The starting design is a nanobody modelled against a putative CheA signal transduction histidine kinase from Ligilactobacillus equi, possibly just one domain of it. Every structure and binding outcome here is computed rather than measured.

Target: MLVNEFLQASQGLDGKRQVVWKNEKEQYQALTRLQSQSQGYQLITSEDGGITLNDLRIKLQALSKDEHLFLPDERPLLGYQIFHPTIICLN

Starting nanobody: QVQLVESGGGLVQAGGSLRLSCAASGFIGNAIELAWYRQAPGKEREWVAAIVKAYGTIKYADSVKGRFTISRDNAKNTVYLQMNSLKPEDTAVYYCYVLRGREYWGQGTQVTVSA

Backbone model:
């Protein structure tokens, strides 16, 4: 998924939602930052901290619209799921 | 594995107050989300309040804003819901929710608000 595609697809969501990723072991992890890689930016999780959807939007708005986004395991970002009012889960 | 046990529910007159507690058997200080939900008879479970890890942000459902306060005590592994200015429509079973790796739910505590 491109940076611009994610910004457009998530546009109507509450920016105060915390951003998470569910790994292959079915465990939720908090997104904390972005990291450059050869074909775009990788989403990075950590045990310490967390970012909101607004934080992520601000970081993405500083990037090229045509860069690709990758999950913490380096797979392409495909979309998101909403299962609680306070969380957005990237997948 | 985290186990959650709610307490502090009861019967109270409209306008009264209750404080719910949710004791966790495991560490909740790094939980992605701590929340309260409620379910009235014949209705779907609804979200009430949450503390999320990012900035410790606290959010409330519109129906409880200004009346309910969610808080935590990490030393006691406990989440609280202070409920003030209670109304009959607040009558429900209240559930504690924790997101830490996995989702964990308590068994619930009954709150009944009489007119």
């Amino acid at each position: 998924m491109l940076v611009n595609e994610f910004l457009q697809a998530s546009q109507g969501l509450d920016g105060k939602r915390q951003v998470v990723w569910k790994n292959e072991k079915e465990q939720y992890q908090a997104l904390t930052r972005l990291q450059s890689q050869s074909q775009g930016y990788q989403l990075i999780t950590s045990e310490d901290g967390g970012i909101t959807l607004n934080d992520l939007r601000i970081k993405l708005q500083a990037l090229s619209k045509d860069e690709h986004l990758f999950l913490p395991d380096e797979r392409p970002l495909l979309g998101y799921q909403i299962f609680h009012p306070t969380i957005i889960c990237l997948n | 594995q985290v186990q959650l046990v709610e307490s502090g529910g009861g019967l109270v007159q409209a306008g009264g107050s209750l404080r719910l507690s949710c004791a966790a058997s495991g560490f909740i200080g790094n939980a992605i989300e701590l929340a309260w939900y409620r379910q009235a008879p014949g209705k779907e479970r609804e979200w009430v309040a949450a503390i999320v890890k990012a900035y410790g942000t606290i959010k409330y459902a519109d129906s409880v804003k200004g009346r309910f306060t969610i808080s935590r005590d990490n030393a006691k592994n406990t989440v609280y819901l202070q409920m003030n200015s209670l109304k009959p429509e607040d009558t429900a079973v209240y559930y504690c929710y924790v997101l830490r790796g996995r989702e964990y739910w308590g068994q619930g505590t009954q709150v009944t608000v009489s007119a």

Numbering is sequential along each chain, not by an antibody scheme. The binder's CDR2 reaches the target's Gln18, the Glu47 loop and helical Asp55. CDR1 and CDR3 meet the strand carrying the target's Tyr28, while framework and CDR residues surround its His84 and Thr86. Each round mutates the binder, starting from the best design so far and compared with it.

Round 1. Binder Arg102, in CDR3, only grazes the target's Lys25 and Glu26. Which direction does affinity move with R102Y?

Result: Upward, by prediction, and R102Y is kept. The tyrosine packs against the target's Glu26 and Gln27 and hydrogen-bonds to its Lys25 backbone. A flat ring probably covers this strand better than a flexible, charged chain.

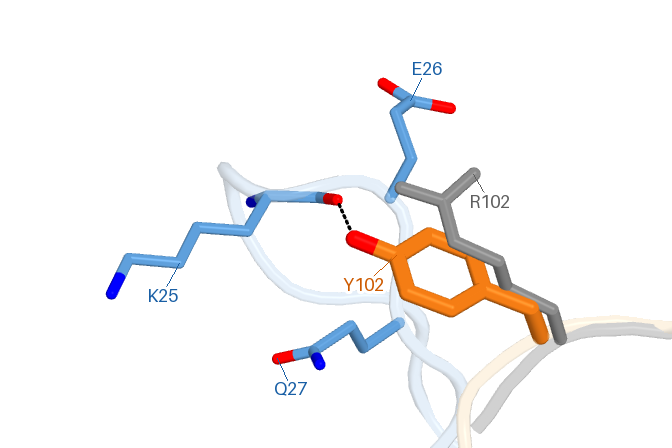
R102Y beside target Lys25, Glu26 and Gln27, with the old side chain gray, the new one orange and target residues blue. Dashes in these pictures mark polar contacts in a single prediction; the text counts only contacts that most of the models share.

Round 2. Binder Ile32, in CDR1, rests on the target's Val20, Tyr28 and Gln29. Suppose I32L were introduced: what would happen to binding?

Result: Probably little change, and it is not kept. Leucine trades the target's Val20 for Ala30 and gains a backbone hydrogen bond to Gln18, while binder Glu103 loses its bond to target His84. Either hydrophobic shape seems to fit.

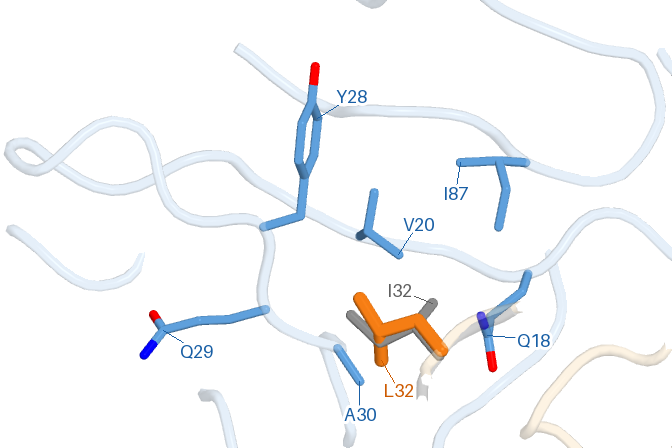
I32L near target Val20, Tyr28, Gln29 and Ala30.

Round 3. Binder Thr57 has no steady contact, Gly101 pairs backbones with target Tyr28, and Tyr102 covers target Glu26 and Gln27. Consider T57S, G101S and Y102K together. Do they raise, lower or preserve binding?

Result: They lower predicted binding and are dropped. Ser57 stays free and Ser101 keeps the pairing, but Lys102 only brushes the target. Losing the ring is a plausible cause, though not isolated.

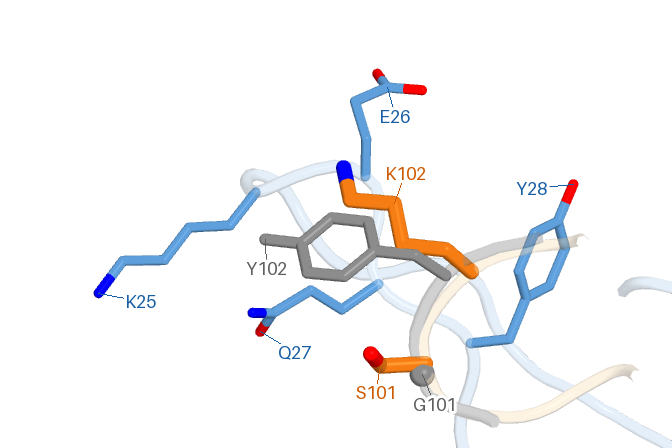
G101S and Y102K beside target Lys25 through Tyr28.

Round 4. Binder Lys53, in CDR2, contacts the target's Gln18, Glu47 and Gly49, while Tyr97 packs against and hydrogen-bonds to target His84. Does binding survive K53R and Y97L intact?

Result: Yes, it is predicted to improve, and both are kept. Arg53 hydrogen-bonds to the backbone of target Ser46, Glu47 and Gly49, whereas Leu97 hardly reaches His84. Arginine's several donors may suit the loop's carbonyls, although neither mutation is tested alone.

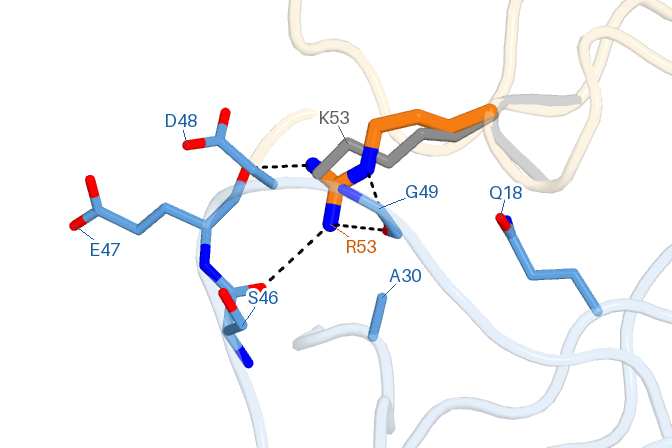
K53R at the target loop from Ser46 to Gly49.

Round 5. Binder Arg53 holds that loop, and Glu103 contacts target Tyr28 and His84. Which way does affinity move with R53N and E103N?

Result: Sharply downward in the prediction, with no reliable pose, so both are dropped. Asparagine may be too short to replace either residue.

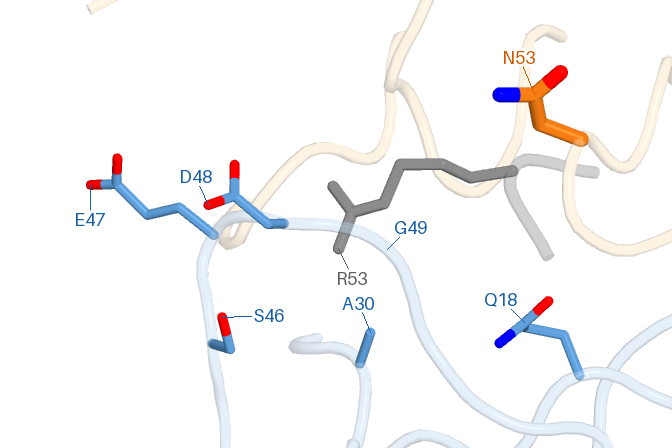
R53N near target Gln18 and Ser46 through Gly49.

Round 6. Binder Val52 sits against target Gln18 and Thr86, Arg53 holds the loop, and Tyr102 covers the strand. Suppose V52F, R53K and Y102A were introduced: what would happen?

Result: Binding would probably weaken greatly. No convincing complex emerges, and none is kept. Lysine was tolerated at the start, so crowding by Phe52 or loss of the Tyr102 ring may matter more.

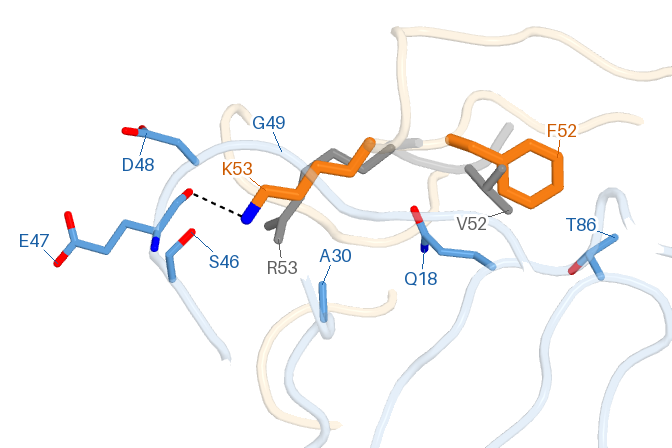
R53K and V52F near target Gln18, Glu47 and Thr86.

Round 7. Binder Glu33 hydrogen-bonds to target Thr86 and touches Ile87, while Leu99 lies against target Tyr28. Consider E33D and L99F. Do they raise, lower or preserve binding?

Result: They lower predicted binding steeply, leave the pose uncertain and are dropped. The shorter acid may lack reach, or the larger ring may lack room.

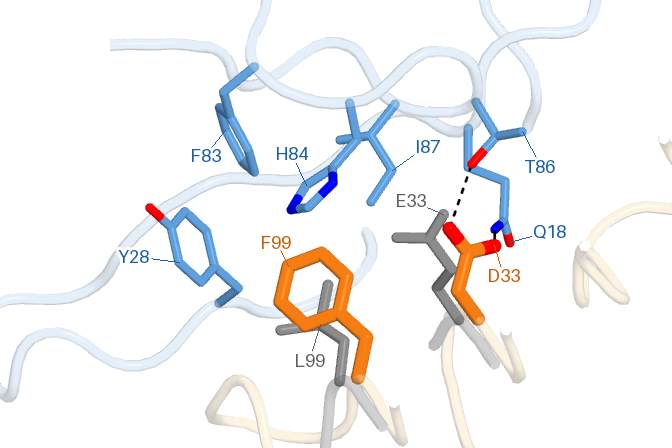
L99F and E33D near target Tyr28, His84 and Thr86.

Round 8. Binder Thr57, in CDR2, makes no lasting target contact. Does binding survive T57I intact?

Result: Yes, predicted binding improves, and T57I is kept. Isoleucine merely skims the target's Lys16 and Thr52, and binder Tyr37 loses its hydrogen bond to target His84. These contacts do not explain the gain.

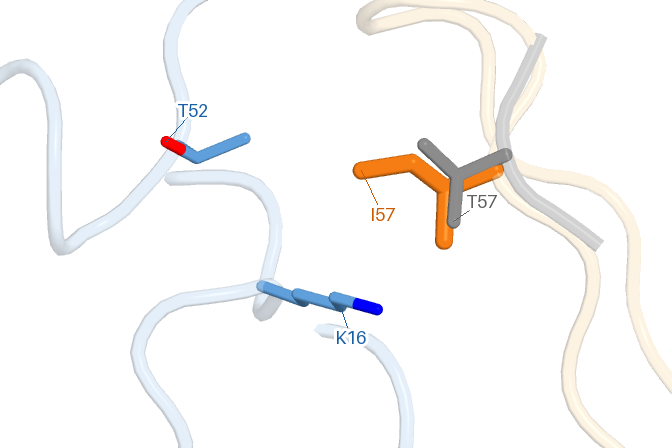
T57I beside target Lys16 and Thr52.

Round 9. Binder Ile32 lies on target Tyr28 through Ala30, and Val52 on target Gln18 and Thr86. Binder Lys59 forms a salt bridge with target Asp14 and contacts Pro85 and Thr86. Which direction does affinity move with I32L, V52T and K59S?

Result: Upward, as modelled, and all three are kept. Leu32 and Thr52 retain their predecessors' contacts, Ser59 just grazes target Thr86, and binder Arg53 adds packing against target Gly49. The salt bridge appears dispensable, but the source of the gain is unclear.

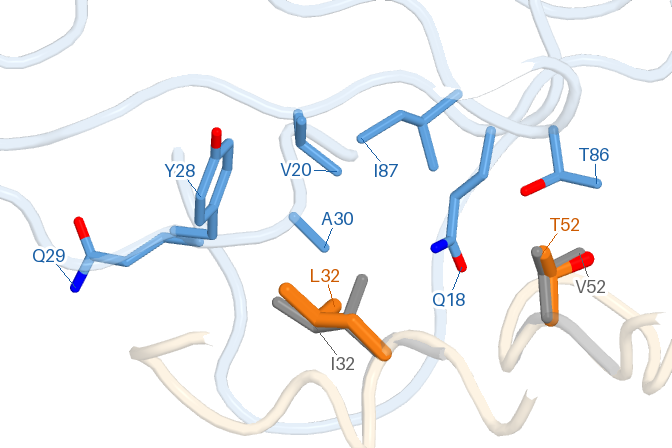
I32L and V52T near target Gln18, Tyr28 and Thr86.

Round 10. Binder Arg53 bonds to target Gln18 and the Glu47 loop, while Ser59 lightly touches target Thr86. Suppose R53P and S59T were introduced: what would happen?

Result: Binding would probably weaken severely, and both are dropped. Thr59 remains marginal, Pro53 has no steady contact, and binder Ala54 loses its backbone bond to target Gln18. Proline, lacking both a backbone NH and side-chain donors, is the likelier cause.

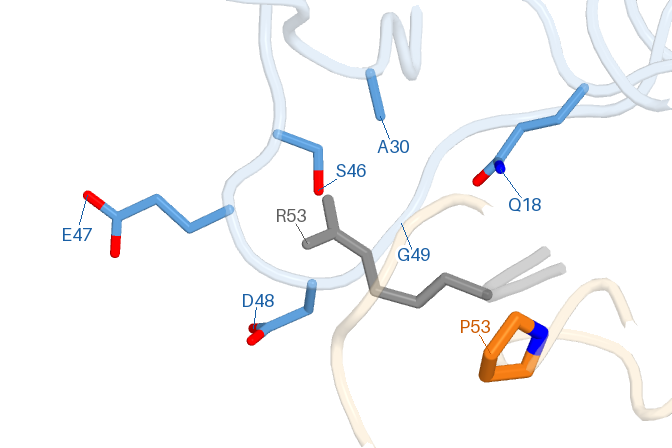
R53P near target Gln18 and Ser46 through Gly49.

Round 11. Binder Ala54 nestles against target Gln18, Gly50 and Ile51. Consider A54T. Does it raise, lower or preserve binding?

Result: It lowers predicted binding and is dropped. Threonine adds a hydrogen bond to target Gln18 and touches target Thr52, but binder Arg53 loses its Ser46 bond and Gly49 packing. The extra bulk probably nudges this neighbour out of place.

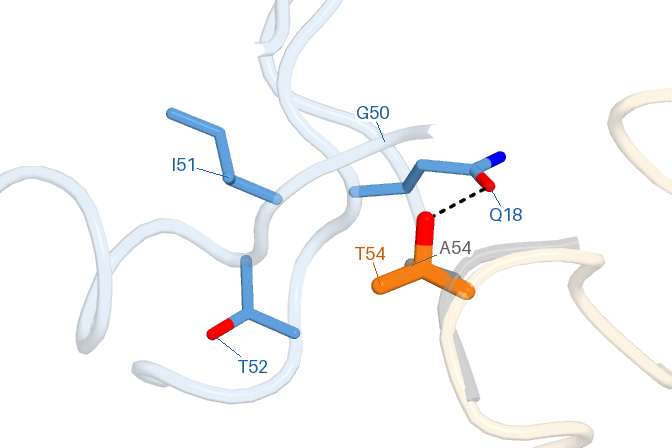
A54T among target Gln18, Gly50, Ile51 and Thr52.

Round 12. Binder Thr52 packs against target Gln18 and Thr86, and Arg53 grips the Glu47 loop. Does binding survive T52N and R53V intact?

Result: No, predicted binding falls far, without a trustworthy pose, and both are dropped. Valine's side chain cannot hydrogen-bond to the loop, though asparagine may also fit poorly.

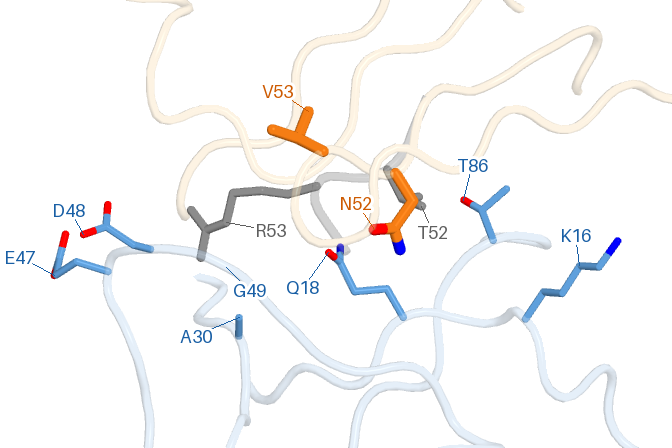
R53V and T52N, laid onto the earlier pose, near target Gln18, Gly49 and Thr86.

Round 13. Binder Tyr102 covers target Glu26 and Gln27 and bonds to the Lys25 backbone. Which way does affinity move with Y102F?

Result: Predicted affinity stays about level, and tyrosine remains. Phenylalanine keeps the packing without the hydrogen bond, suggesting that the ring matters more than the hydroxyl.

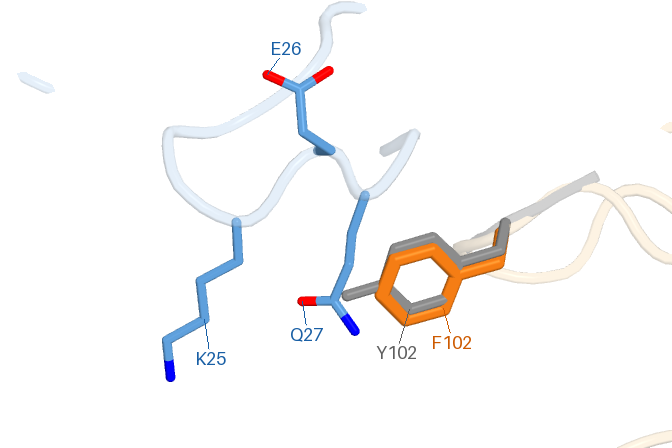
Y102F beside target Lys25, Glu26 and Gln27.

Round 14. Binder Leu32 contacts target Gln18 and Tyr28 through Ala30, and binder Thr52 meets target Gln18 and Thr86. Suppose L32I and T52I were introduced: what would happen?

Result: Probably little change, and neither is kept. Both isoleucines preserve the packing, though position 32 loses its backbone bond to target Gln18. Both sites seem to accept similar branched side chains.

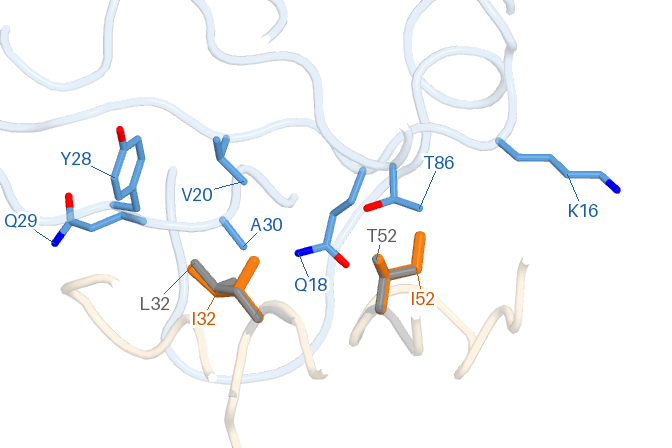
L32I and T52I near target Gln18, Tyr28 and Thr86.

Round 15. Binder Leu32 rests on the target's Tyr28 strand, Arg53 holds its Glu47 loop, and Ala54 adjoins its Gly50 and Ile51. Consider L32N, R53H and A54T. Do they raise, lower or preserve binding?

Result: They lower predicted binding drastically, give no dependable pose and are dropped. A54T is unfavourable alone, and losing hydrophobic packing and arginine's reach may compound it.

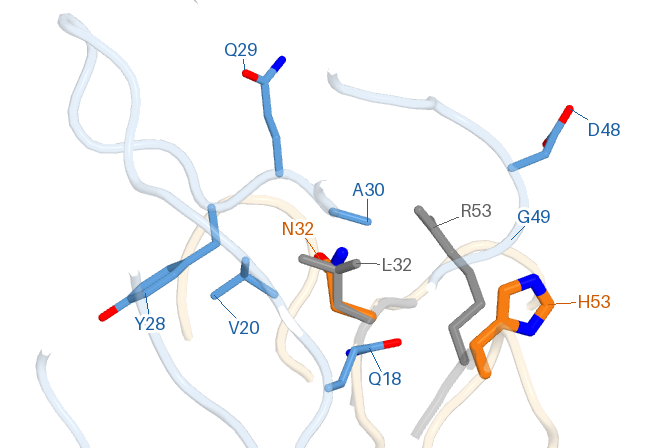
L32N and R53H, laid onto the earlier pose, near target Gln18, Tyr28 and Gly49.

Round 16. Binder Glu33 hydrogen-bonds to target His84 and Thr86. Binder Tyr55 packs against target Thr52 and Asp55, hydrogen-bonding to the latter. Does binding survive E33D and Y55L intact?

Result: No, it is predicted to weaken greatly, and both are dropped. Asp33 keeps only the bond to target Thr86, and Leu55 loses target Asp55. Both replacements probably lack reach, and leucine also lacks the hydroxyl.

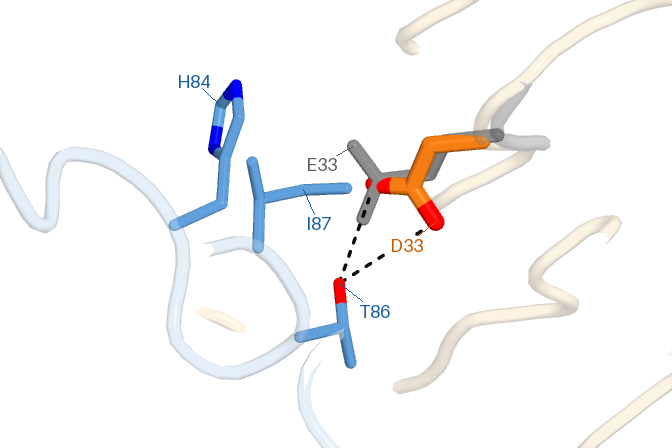
E33D beside target His84, Thr86 and Ile87.

Round 17. Binder Ile57 skims target Lys16 and Thr52. Which direction does affinity move with I57D?

Result: Steeply downward, by prediction, and it is dropped. Aspartate touches the same residues just as lightly, with no salt bridge to Lys16, while binder Tyr55 loses target Thr52 and Asp55. Position 57 may act indirectly, by helping to place that tyrosine.

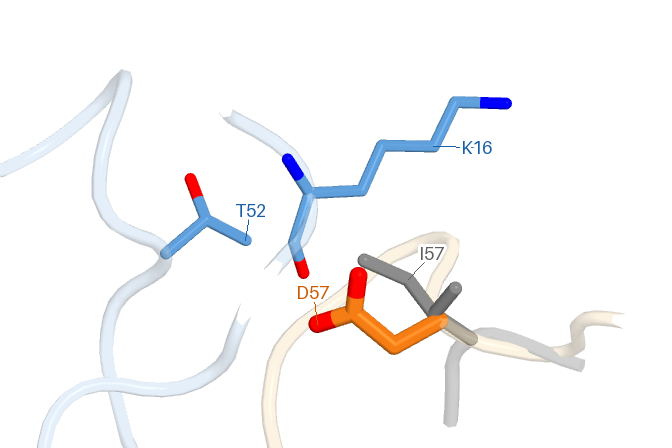
I57D beside target Lys16 and Thr52.

The best design overall comes from round 9 and carries I32L, V52T, K53R, T57I, K59S, Y97L and R102Y. Its modelled interface is confident, and its predicted binding is far better than the start's.

Final nanobody: QVQLVESGGGLVQAGGSLRLSCAASGFIGNALELAWYRQAPGKEREWVAAITRAYGIISYADSVKGRFTISRDNAKNTVYLQMNSLKPEDTAVYYCLVLRGYEYWGQGTQVTVSA

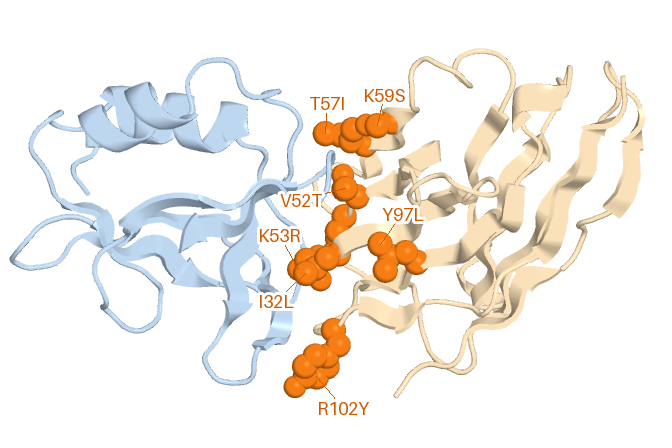
The final complex, target pale blue and binder pale orange, with side chains that differ from the start as orange spheres.

For this target, the predictions favor a CDR2 with arginine at 53 to bond to the target's Ser46 to Gly49 backbone, a small alanine at 54, and tyrosine at 55 to reach target Asp55. They favor a modest branched residue at binder position 52 and isoleucine at 57. Along the target's Tyr28 strand, they favor leucine or isoleucine at binder position 32 and an aromatic ring at 102, with Leu99 and Gly101 retained. Binder Glu33, Glu103 and Trp47 hold the target's His84 to Thr86 loop.

The predictions disfavor threonine at binder position 54 and aspartate at 57. Short replacements at 33, 53 or 55 and large rings at 52 or 99 also look risky, although these appear only alongside other mutations.